# Changing an antibody Fv against a TusA family sulfurtransferase

A lone cysteine, near the start of a helix, marks this site on a TusA family sulfurtransferase from Bacilli. Around it lie a hydrophobic patch, a tryptophan, several lysines and a pair of aspartates. All structures and binding outcomes here came from computation, and none was measured.

Target sequence: MSVDKVLDVKGLACPMIVKTKKAMDELEPGQVLEIYATDKGAKNDLTAWAKSSGHELLKHEEENGVLKS

Starting Fv: VH: EVKLEESGGGLVQPGGSLKLSCAASGFTLSNYVLSWVRQTPDKRLELVAATYSIGGRPYYPDSVKGRFTISRDRAKNTLYLQMSSLKSEDTAMYYCTRSAFDLGGYFEYWGQGTLVTVSA VL: DIVMTQSQKFMSTSVGDRVTVTCKASQNVDDYLAWYQQKPGQSPKGLIYSATNRFSGVPDRFIGSGSGTDFTLTISNVQSGDLAEYFCQQIETNSPTFGAGTKLELK

Here is the predicted structure of the unmutated complex.
């Protein structure tokens, strides 16, 4: 799986999803974003946001998630 | 129509406690970032509490951390701010705000505010 | 904390004019910037998010611009209802901060 963009939001809570949205908006459909986040709710927030926005959360490990637009 | 209505403000002595309410109508609290922003008498604005997650994980600035608690009651569609150990510098108009989940911190809708006065 | 500076506390204008309100961040905030309007006796209202995007229902005569540290809100064809106080805010960090405001007055 190739990654088209990497977003580092480690240490962020408030702006994490806002920054994720901006990064995804810069991608074309089918492109992949890898995110590094340390916020404890990150998996649940990314899952919910991807679902409501029409993106796909492909993978989430301890500090990183992978989203497909 | 999106509507936010704050209540529970009043006069309280230093060291006292107060609980503010924000009744929401025209939307349900899920999928939104909810916040309390205050405006001091000199018109300065400051975020004092926010929920940034589906689970409602709170954020507080250092000026109120440990003293203020944001919470919500989904059945009543109401946001709360529990304030304790109040100080004179907490005197302000307190606004409830709503942001889209992916625009959290951009305060699109504001209530009318409720005044808190902390005075001996 | 990032300090948001609105160097002019007051600005005078006339109905029909174009006015530009400035805001400077003490460090780079990319485009994570908002503008708010507060009319006398009212609560604030969102105008601009992400430096340039109008919230729903905001007239297109309100134009946000800038990125990094230098931002402007331009109000074209000023109306009497635009006589208000304008605040900028950054949300780039976990600790969002506001400018002190710029009050727009009639000449």
């Amino acid at each position: 799986m190739s990654v088209d963009k990497v977003l580092d939001v480690k240490g962020l809570a408030c702006p994490m999803i806002v920054k994720t949205k901006k990064a995804m908006d810069e991608l074309e459909p089918g492109q992949v974003l890898e995110i590094y986040a340390t916020d404890k709710g990150a998996k649940n927030d990314l899952t919910a946001w991807a679902k409501s926005s029409g993106h796909e959360l492909l993978k989430h490990e301890e500090e990183n998630g992978v989203l497909k637009s | 129509e999106v509507k936010l209505e704050e209540s529970g403000g009043g006069l309280v002595q230093p060291g006292g406690s107060l609980k503010l309410s924000c009744a929401a109508s025209g939307f349900t609290l899920s999928n939104y970032v909810l916040s309390w922003v205050r405006q001091t008498p000199d018109k300065r604005l400051e975020l004092v509490a926010a929920t940034y997650s589906i689970g409602g994980r709170p954020y507080y600035p250092d000026s109120v951390k440990g003293r203020f608690t944001i919470s919500r009651d989904r059945a009543k569609n109401t946001l709360y701010l529990q304030m304790s150990s109040l100080k004179s510098e907490d005197t302000a108009m307190y606004y409830c705000t709503r942001s889209a989940f992916d625009l959290g911190g951009y305060f699109e809708y504001w209530g009318q505010g409720t005044l808190v006065t902390v005075s001996a | 904390d990032i300090v948001m500076t609105q160097s002019q506390k007051f600005m005078s204008t006339s109905v029909g004019d174009r006015v530009t309100v400035t805001c400077k961040a003490s460090q780079n905030v990319d485009d994570y910037l908002a503008w708010y309007q507060q009319k006398p006796g009212q609560s604030p209202k969102g105008l601009i998010y992400s430096a340039t995007n109008r919230f729903s229902g905001v007239p297109d005569r309100f134009i946000g611009s800038g990125s990094g540290t230098d931002f402007t809100l331009t109000i074209s064809n000023v109306q009497s209802g635009d006589l208000a106080e304008y605040f900028c805010q950054q949300i780039e960090t976990n600790s969002p901060t506001f400018g002190a405001g710029t009050k727009l007055e009639l000449k």

Antibody residues are labelled heavy or light and numbered sequentially along each chain. Residues without a chain label belong to the target.

In the starting model, the heavy chain reached Cys14, Asp39, Asp45 and Trp49, while the light chain covered Val18, Lys19, Lys22 and the loop around Leu12. Each variant was built on and compared with the template, meaning the best design up to that point.

## Light T93L

Light T93L was expected to enhance affinity, and it became the template. In CDR-L3, light Thr93 had only grazed Pro15, and the leucine brushed both Leu12 and Pro15. Heavy Ile54 gained packing against Asp45, while light Glu92 lost its packing against Lys19. Leucine suits nonpolar neighbours, but such faint contacts do not clearly explain the gain.

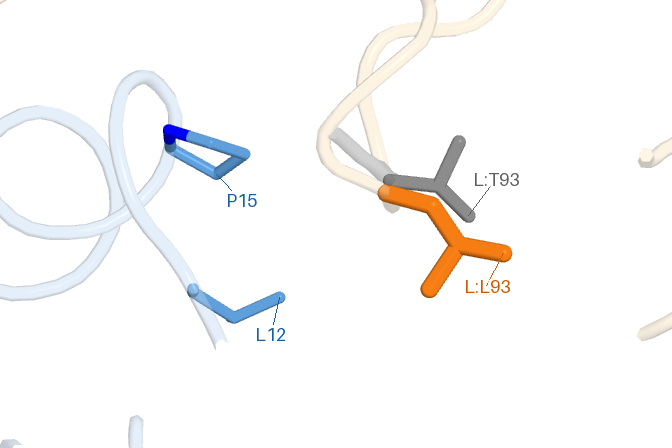
Light T93L beside target Leu12 and Pro15, with the old side chain gray, the new one orange and target residues blue. Only one of the repeated predictions is pictured each time, with dashes for its possible hydrogen bonds; the text goes by what most predictions agree on, which may be fewer bonds.

## Light N94Y

Predicted affinity fell with light N94Y. This CDR-L3 asparagine had hydrogen-bonded to the backbone of Gly11 and Ala13. Tyrosine lay against Leu12 and Cys14 but lost those bonds. Heavy Tyr52 also gave up Ala13 and Asp39, despite new contacts from it to Pro15 and from heavy Ser53 to Asp45. A small amide probably suits the exposed loop backbone better than a bulky ring.

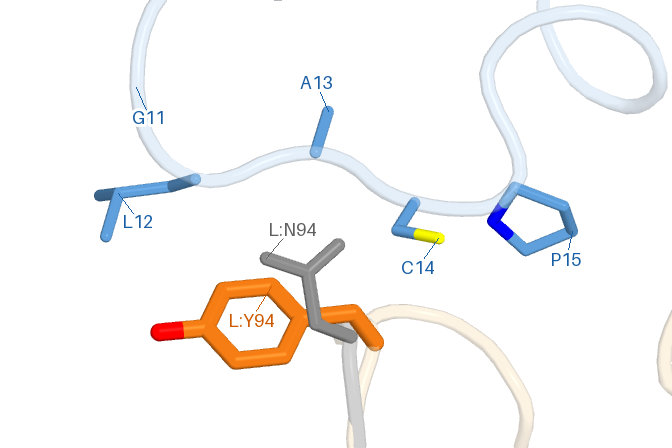
Light N94Y with the target stretch from Gly11 to Pro15.

## Heavy F101Y

Heavy F101Y was expected to reduce affinity sharply. From CDR-H3, heavy Phe101 had rested against Ile17, Asp45 and Trp49. Tyrosine kept Ile17 and Trp49 but lost Asp45, and a new bond from light Asn94 to the Cys14 backbone did not compensate. The added hydroxyl may have been hard to accommodate in this largely nonpolar spot.

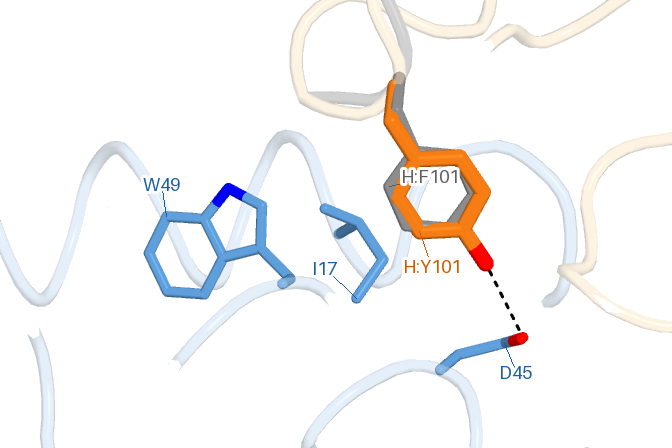
Heavy F101Y with target Ile17, Asp45 and Trp49.

## Heavy G105Y and light F55Y

Together, heavy G105Y and light F55Y were expected to enhance affinity, and both entered the template. Heavy Gly105 in CDR-H3 had scarcely reached Cys14, whereas tyrosine packed against it, as did heavy Val33. Light position 55, in CDR-L2, had no lasting target contact with either side chain. Better coverage of the cysteine is a plausible explanation, although neither change was tested alone.

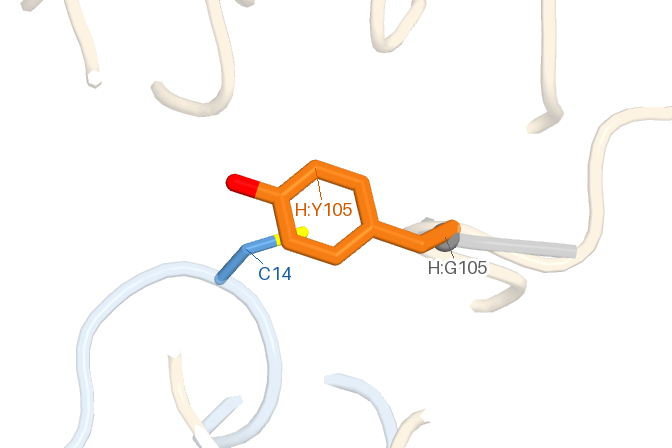
Heavy G105Y beside target Cys14.

## Heavy Y52F and F101W

Combining heavy Y52F with heavy F101W lowered the expected affinity. Phenylalanine at position 52, in CDR-H2, stayed against Ala13 and Cys14 but lacked the hydroxyl that could bond to Asp39. The tryptophan retained Ile17, Asp45 and Trp49, while heavy Val33, Ile54 and Arg57 each lost some contact. Either the missing bond or the larger ring could have been responsible.

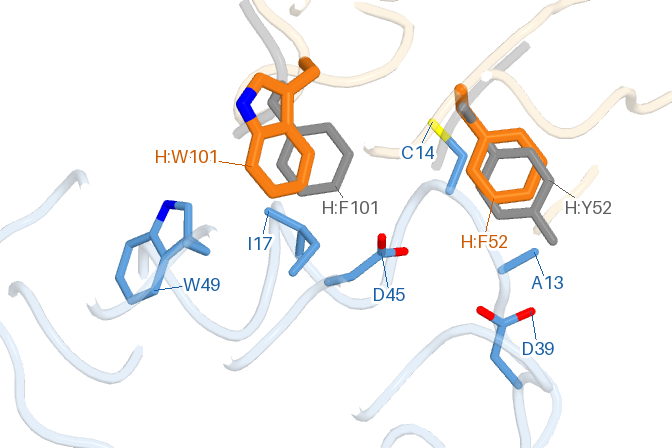
Heavy Y52F and F101W with target Ala13, Cys14, Ile17, Asp39, Asp45 and Trp49.

## Heavy G55A and light L93T

Heavy G55A with light L93T raised predicted affinity, and this variant took over as the template. Heavy position 55, in CDR-H2, had no sustained target contact before or after. The restored threonine only skimmed Pro15, and light Glu92 regained its packing against Lys19. Alanine might have stiffened its loop, but the contacts leave the cause unclear. The earlier leucine was evidently dispensable in this setting.

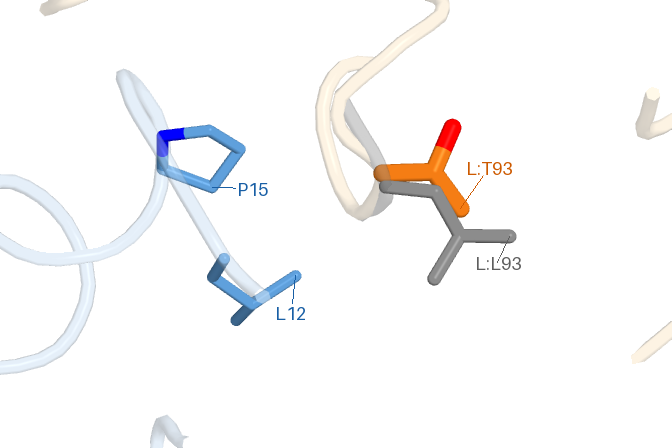
Light L93T near target Leu12 and Pro15.

## Heavy F101L and Y105E

A large drop in affinity was predicted for heavy F101L with heavy Y105E. In this template, heavy Phe101 lay against Ile17 and Asp45, and leucine reached only Ile17. Glutamate still touched Cys14 but put a charge where a ring had been. Heavy Tyr52 lost packing against Asp39, and heavy Arg57 its bond to the Lys40 backbone. Removing both aromatic rings probably left the hydrophobic patch poorly covered.

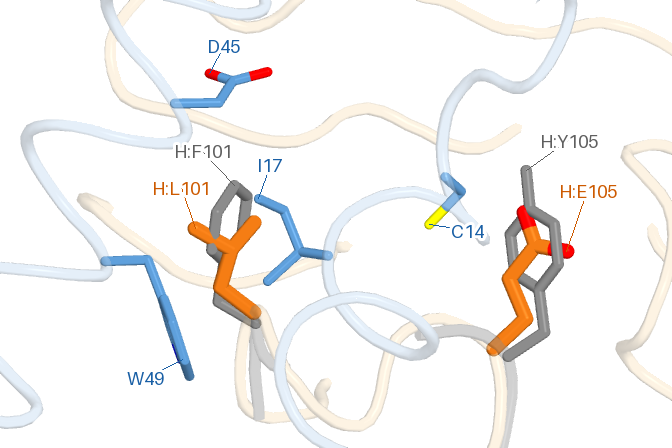
Heavy F101L and Y105E with target Cys14, Ile17, Asp45 and Trp49.

## Heavy L34T and A100S

Heavy L34T plus heavy A100S left expected affinity about the same, so the template stayed. Neither position, in CDR-H1 and CDR-H3 respectively, had a steady hold on the target before or after. Packing fell away between heavy Val33 and Cys14, heavy Ile54 and Asp45, and heavy Phe101 and Ile17, so not every lost contact carried a visible cost.

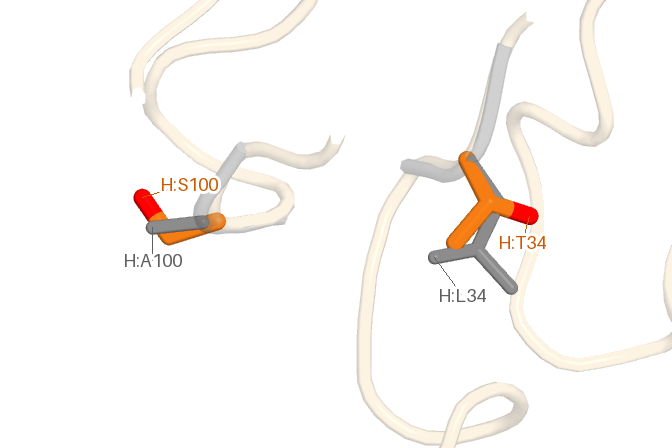
Heavy L34T and A100S, with no target residue near enough to draw.

## Heavy A100S and light N53T

Pairing heavy A100S with light N53T made no appreciable difference to predicted affinity, and neither was kept. Both the CDR-H3 and the CDR-L2 position remained without regular target contact, and the surrounding contacts held. These modest substitutions apparently had little to act on.

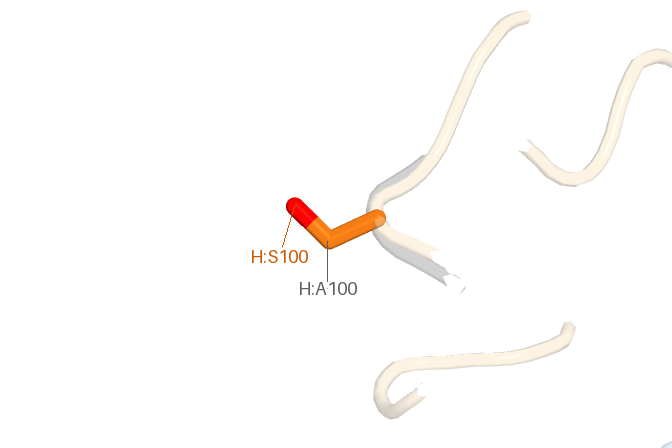
Heavy A100S, with no target residue within drawing range.

## Heavy R57N and D102Y

Heavy R57N and heavy D102Y together were expected to reduce affinity greatly. From CDR-H2, heavy Arg57 had formed a salt bridge with Asp39 and bonded to the Lys40 backbone, while the shorter, neutral asparagine made no lasting contact. In CDR-H3, heavy Asp102 had packed against Lys21 and Trp49 and hydrogen-bonded to the tryptophan. Tyrosine kept only Lys21. Heavy Tyr52 and Ile54 also lost packing, although heavy Ser53 gained a bond to Asp45. Losing polar anchors on both loops probably drove the decline.

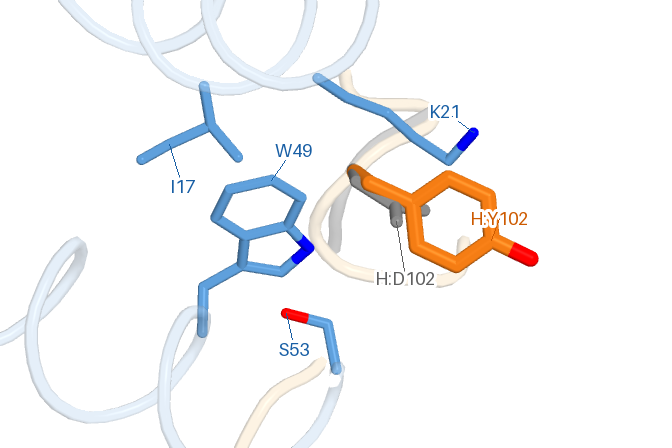
Heavy D102Y with target Ile17, Lys21, Trp49 and Ser53.

## Heavy L103I and light E92F

Expected affinity dropped steeply with heavy L103I and light E92F. Either side chain at heavy position 103, in CDR-H3, just brushed Val18. Light Glu92 in CDR-L3 had formed a salt bridge with Lys19. Phenylalanine offered packing and a backbone hydrogen bond there, but no countercharge, and heavy Val33 slipped off Cys14. The lost salt bridge is the likelier cause, though it was not isolated.

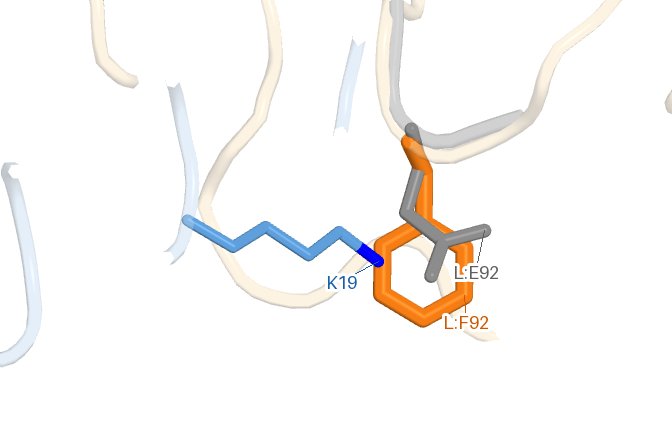
Light E92F beside target Lys19.

## Heavy Y52G and D102N

The variant with heavy Y52G and heavy D102N was predicted to bind far more weakly. Glycine gave up the tyrosine's contacts with Ala13, Cys14 and Asp39. Asparagine stayed against Lys21 but lost Trp49, despite being close to aspartate in size. Heavy Arg57 also lost its salt bridge and backbone bond, suggesting that the tyrosine had helped organise this part of CDR-H2.

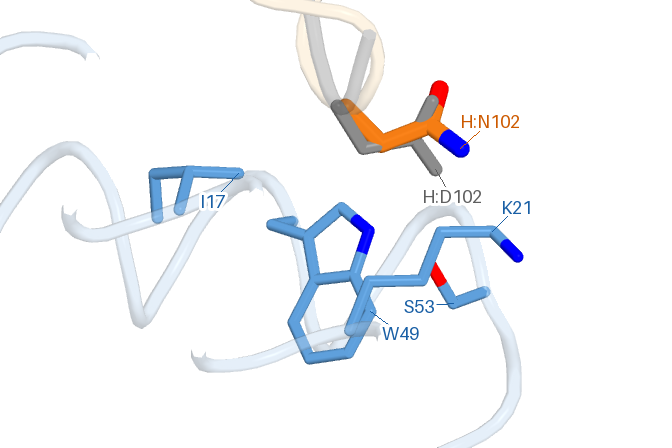
Heavy D102N with target Ile17, Lys21, Trp49 and Ser53.

## Heavy D102S and light Y32R

Heavy D102S with light Y32R was expected to cut affinity substantially. Serine touched Lys21 and Trp49 without the hydrogen bond. In CDR-L1, light Tyr32 had spanned Val18, Lys19 and Lys22. Arginine lost Lys22 and brought positive charge close to Lys19, while heavy Val33 and light Glu92 lost packing. Removing an acid and adding a base probably both worked against this lysine-rich helix.

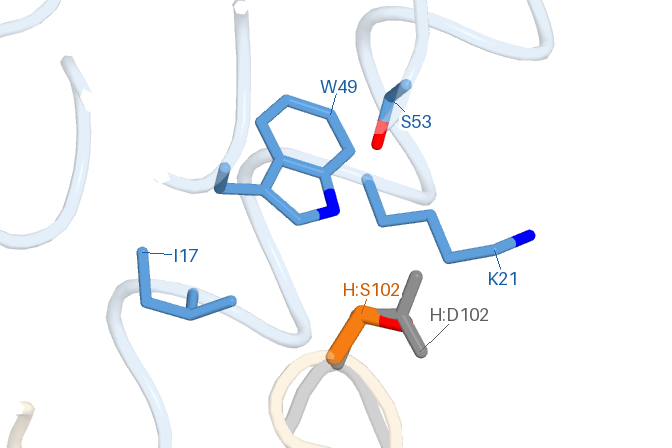
Heavy D102S with target Ile17, Lys21, Trp49 and Ser53.

## Heavy Y52V and R57L

For heavy Y52V with heavy R57L, the predicted loss of affinity was large. Valine held on to Cys14 but not Ala13 or Asp39. Leucine merely grazed Gly41, replacing the arginine's grip on Asp39 and Lys40. Heavy Ile54 and light Asn94 also lost packing. Neither aliphatic side chain could supply the polar partner that Asp39 seems to need.

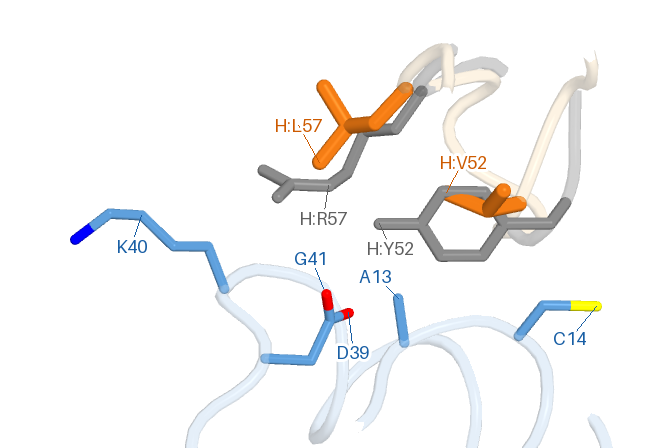
Heavy Y52V and R57L with target Ala13, Cys14, Asp39, Lys40 and Gly41.

## Heavy D102N and light Y32L

Heavy D102N alongside light Y32L was expected to reduce affinity markedly. Asparagine again kept Lys21 and lost Trp49. Leucine reached Lys19 and Lys22 but missed Val18, and light Glu92 stopped packing against Lys19. No like charge was introduced here, which hints that the broad ring of light Tyr32 mattered too, although the heavy change could account for the loss.

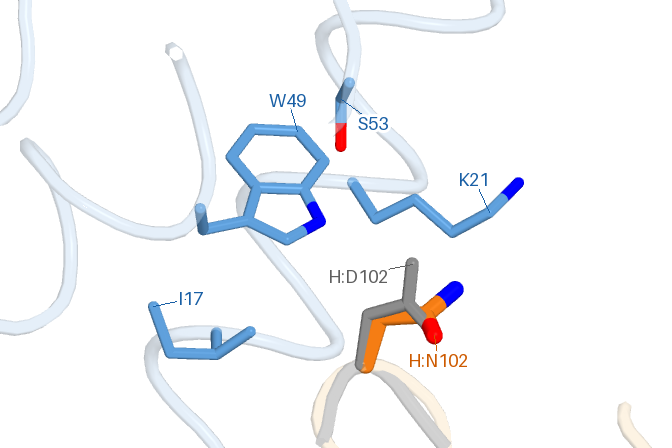
Heavy D102N shown with target Ile17, Lys21, Trp49 and Ser53.

## Heavy F101Y and Y105G

Much lower affinity was expected from heavy F101Y with heavy Y105G. The tyrosine at position 101 hydrogen-bonded to Ser52 instead of lying against Ile17 and Asp45, and glycine left Cys14 only faintly touched. Heavy Tyr52 lost Asp39 and heavy Ile54 lost its backbone bond to Asp45, though light Glu92 gained one to Lys19. As when heavy F101Y was tried alone, new hydrogen bonding did not appear to repay lost packing.

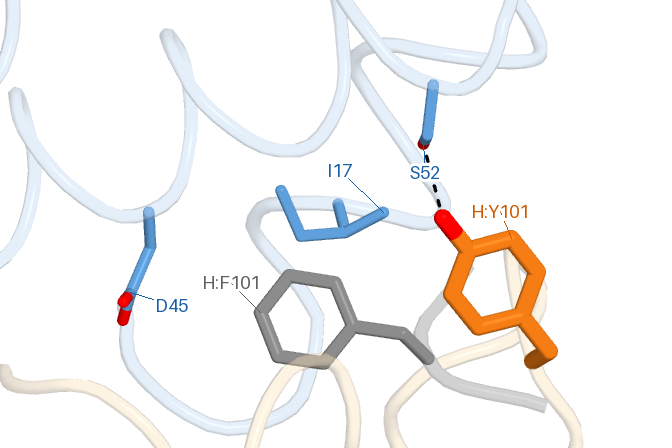
Heavy F101Y with target Ile17, Asp45 and Ser52.

## The resulting design

The best design was the template carrying heavy G55A, heavy G105Y and light F55Y, with light Thr93 restored. It was expected to have much higher affinity than the starting Fv, although confidence in its modelled interface was only moderate.

Final Fv: VH: EVKLEESGGGLVQPGGSLKLSCAASGFTLSNYVLSWVRQTPDKRLELVAATYSIAGRPYYPDSVKGRFTISRDRAKNTLYLQMSSLKSEDTAMYYCTRSAFDLGYYFEYWGQGTLVTVSA VL: DIVMTQSQKFMSTSVGDRVTVTCKASQNVDDYLAWYQQKPGQSPKGLIYSATNRYSGVPDRFIGSGSGTDFTLTISNVQSGDLAEYFCQQIETNSPTFGAGTKLELK

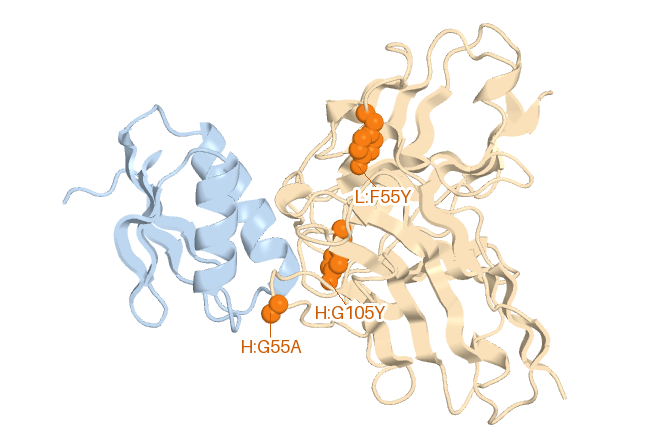
The whole final complex, with the target pale blue, the binder pale orange and side chains that differ from the start as orange spheres.

## What this target wants from a binder

The predictions favored aromatic cover around Cys14 and Ile17, supplied by heavy Tyr52, Phe101 and Tyr105. Phenylalanine was preferred at heavy position 101, where even an added hydroxyl was costly. At the Gly11 to Ala13 loop, they favored the backbone-bonding amide of light Asn94 over a ring. These two preferences were the best supported, because each was tested by a single change.

Paired changes pointed to matched polar groups around that patch: heavy Arg57 and the heavy Tyr52 hydroxyl for Asp39, heavy Asp102 for Trp49 beside Lys21, and light Glu92 for Lys19. Light Tyr32 provided a broad surface across Val18 and the neighbouring lysines. Heavy Ile54 at Asp45 and Ala48, light Ile91 at Val18 and light Asp31 at Lys22 also contributed contacts but were never varied.

The predictions argued against shrinking the interface aromatics, neutralising the charged anchors or placing positive charge beside the lysine-rich helix.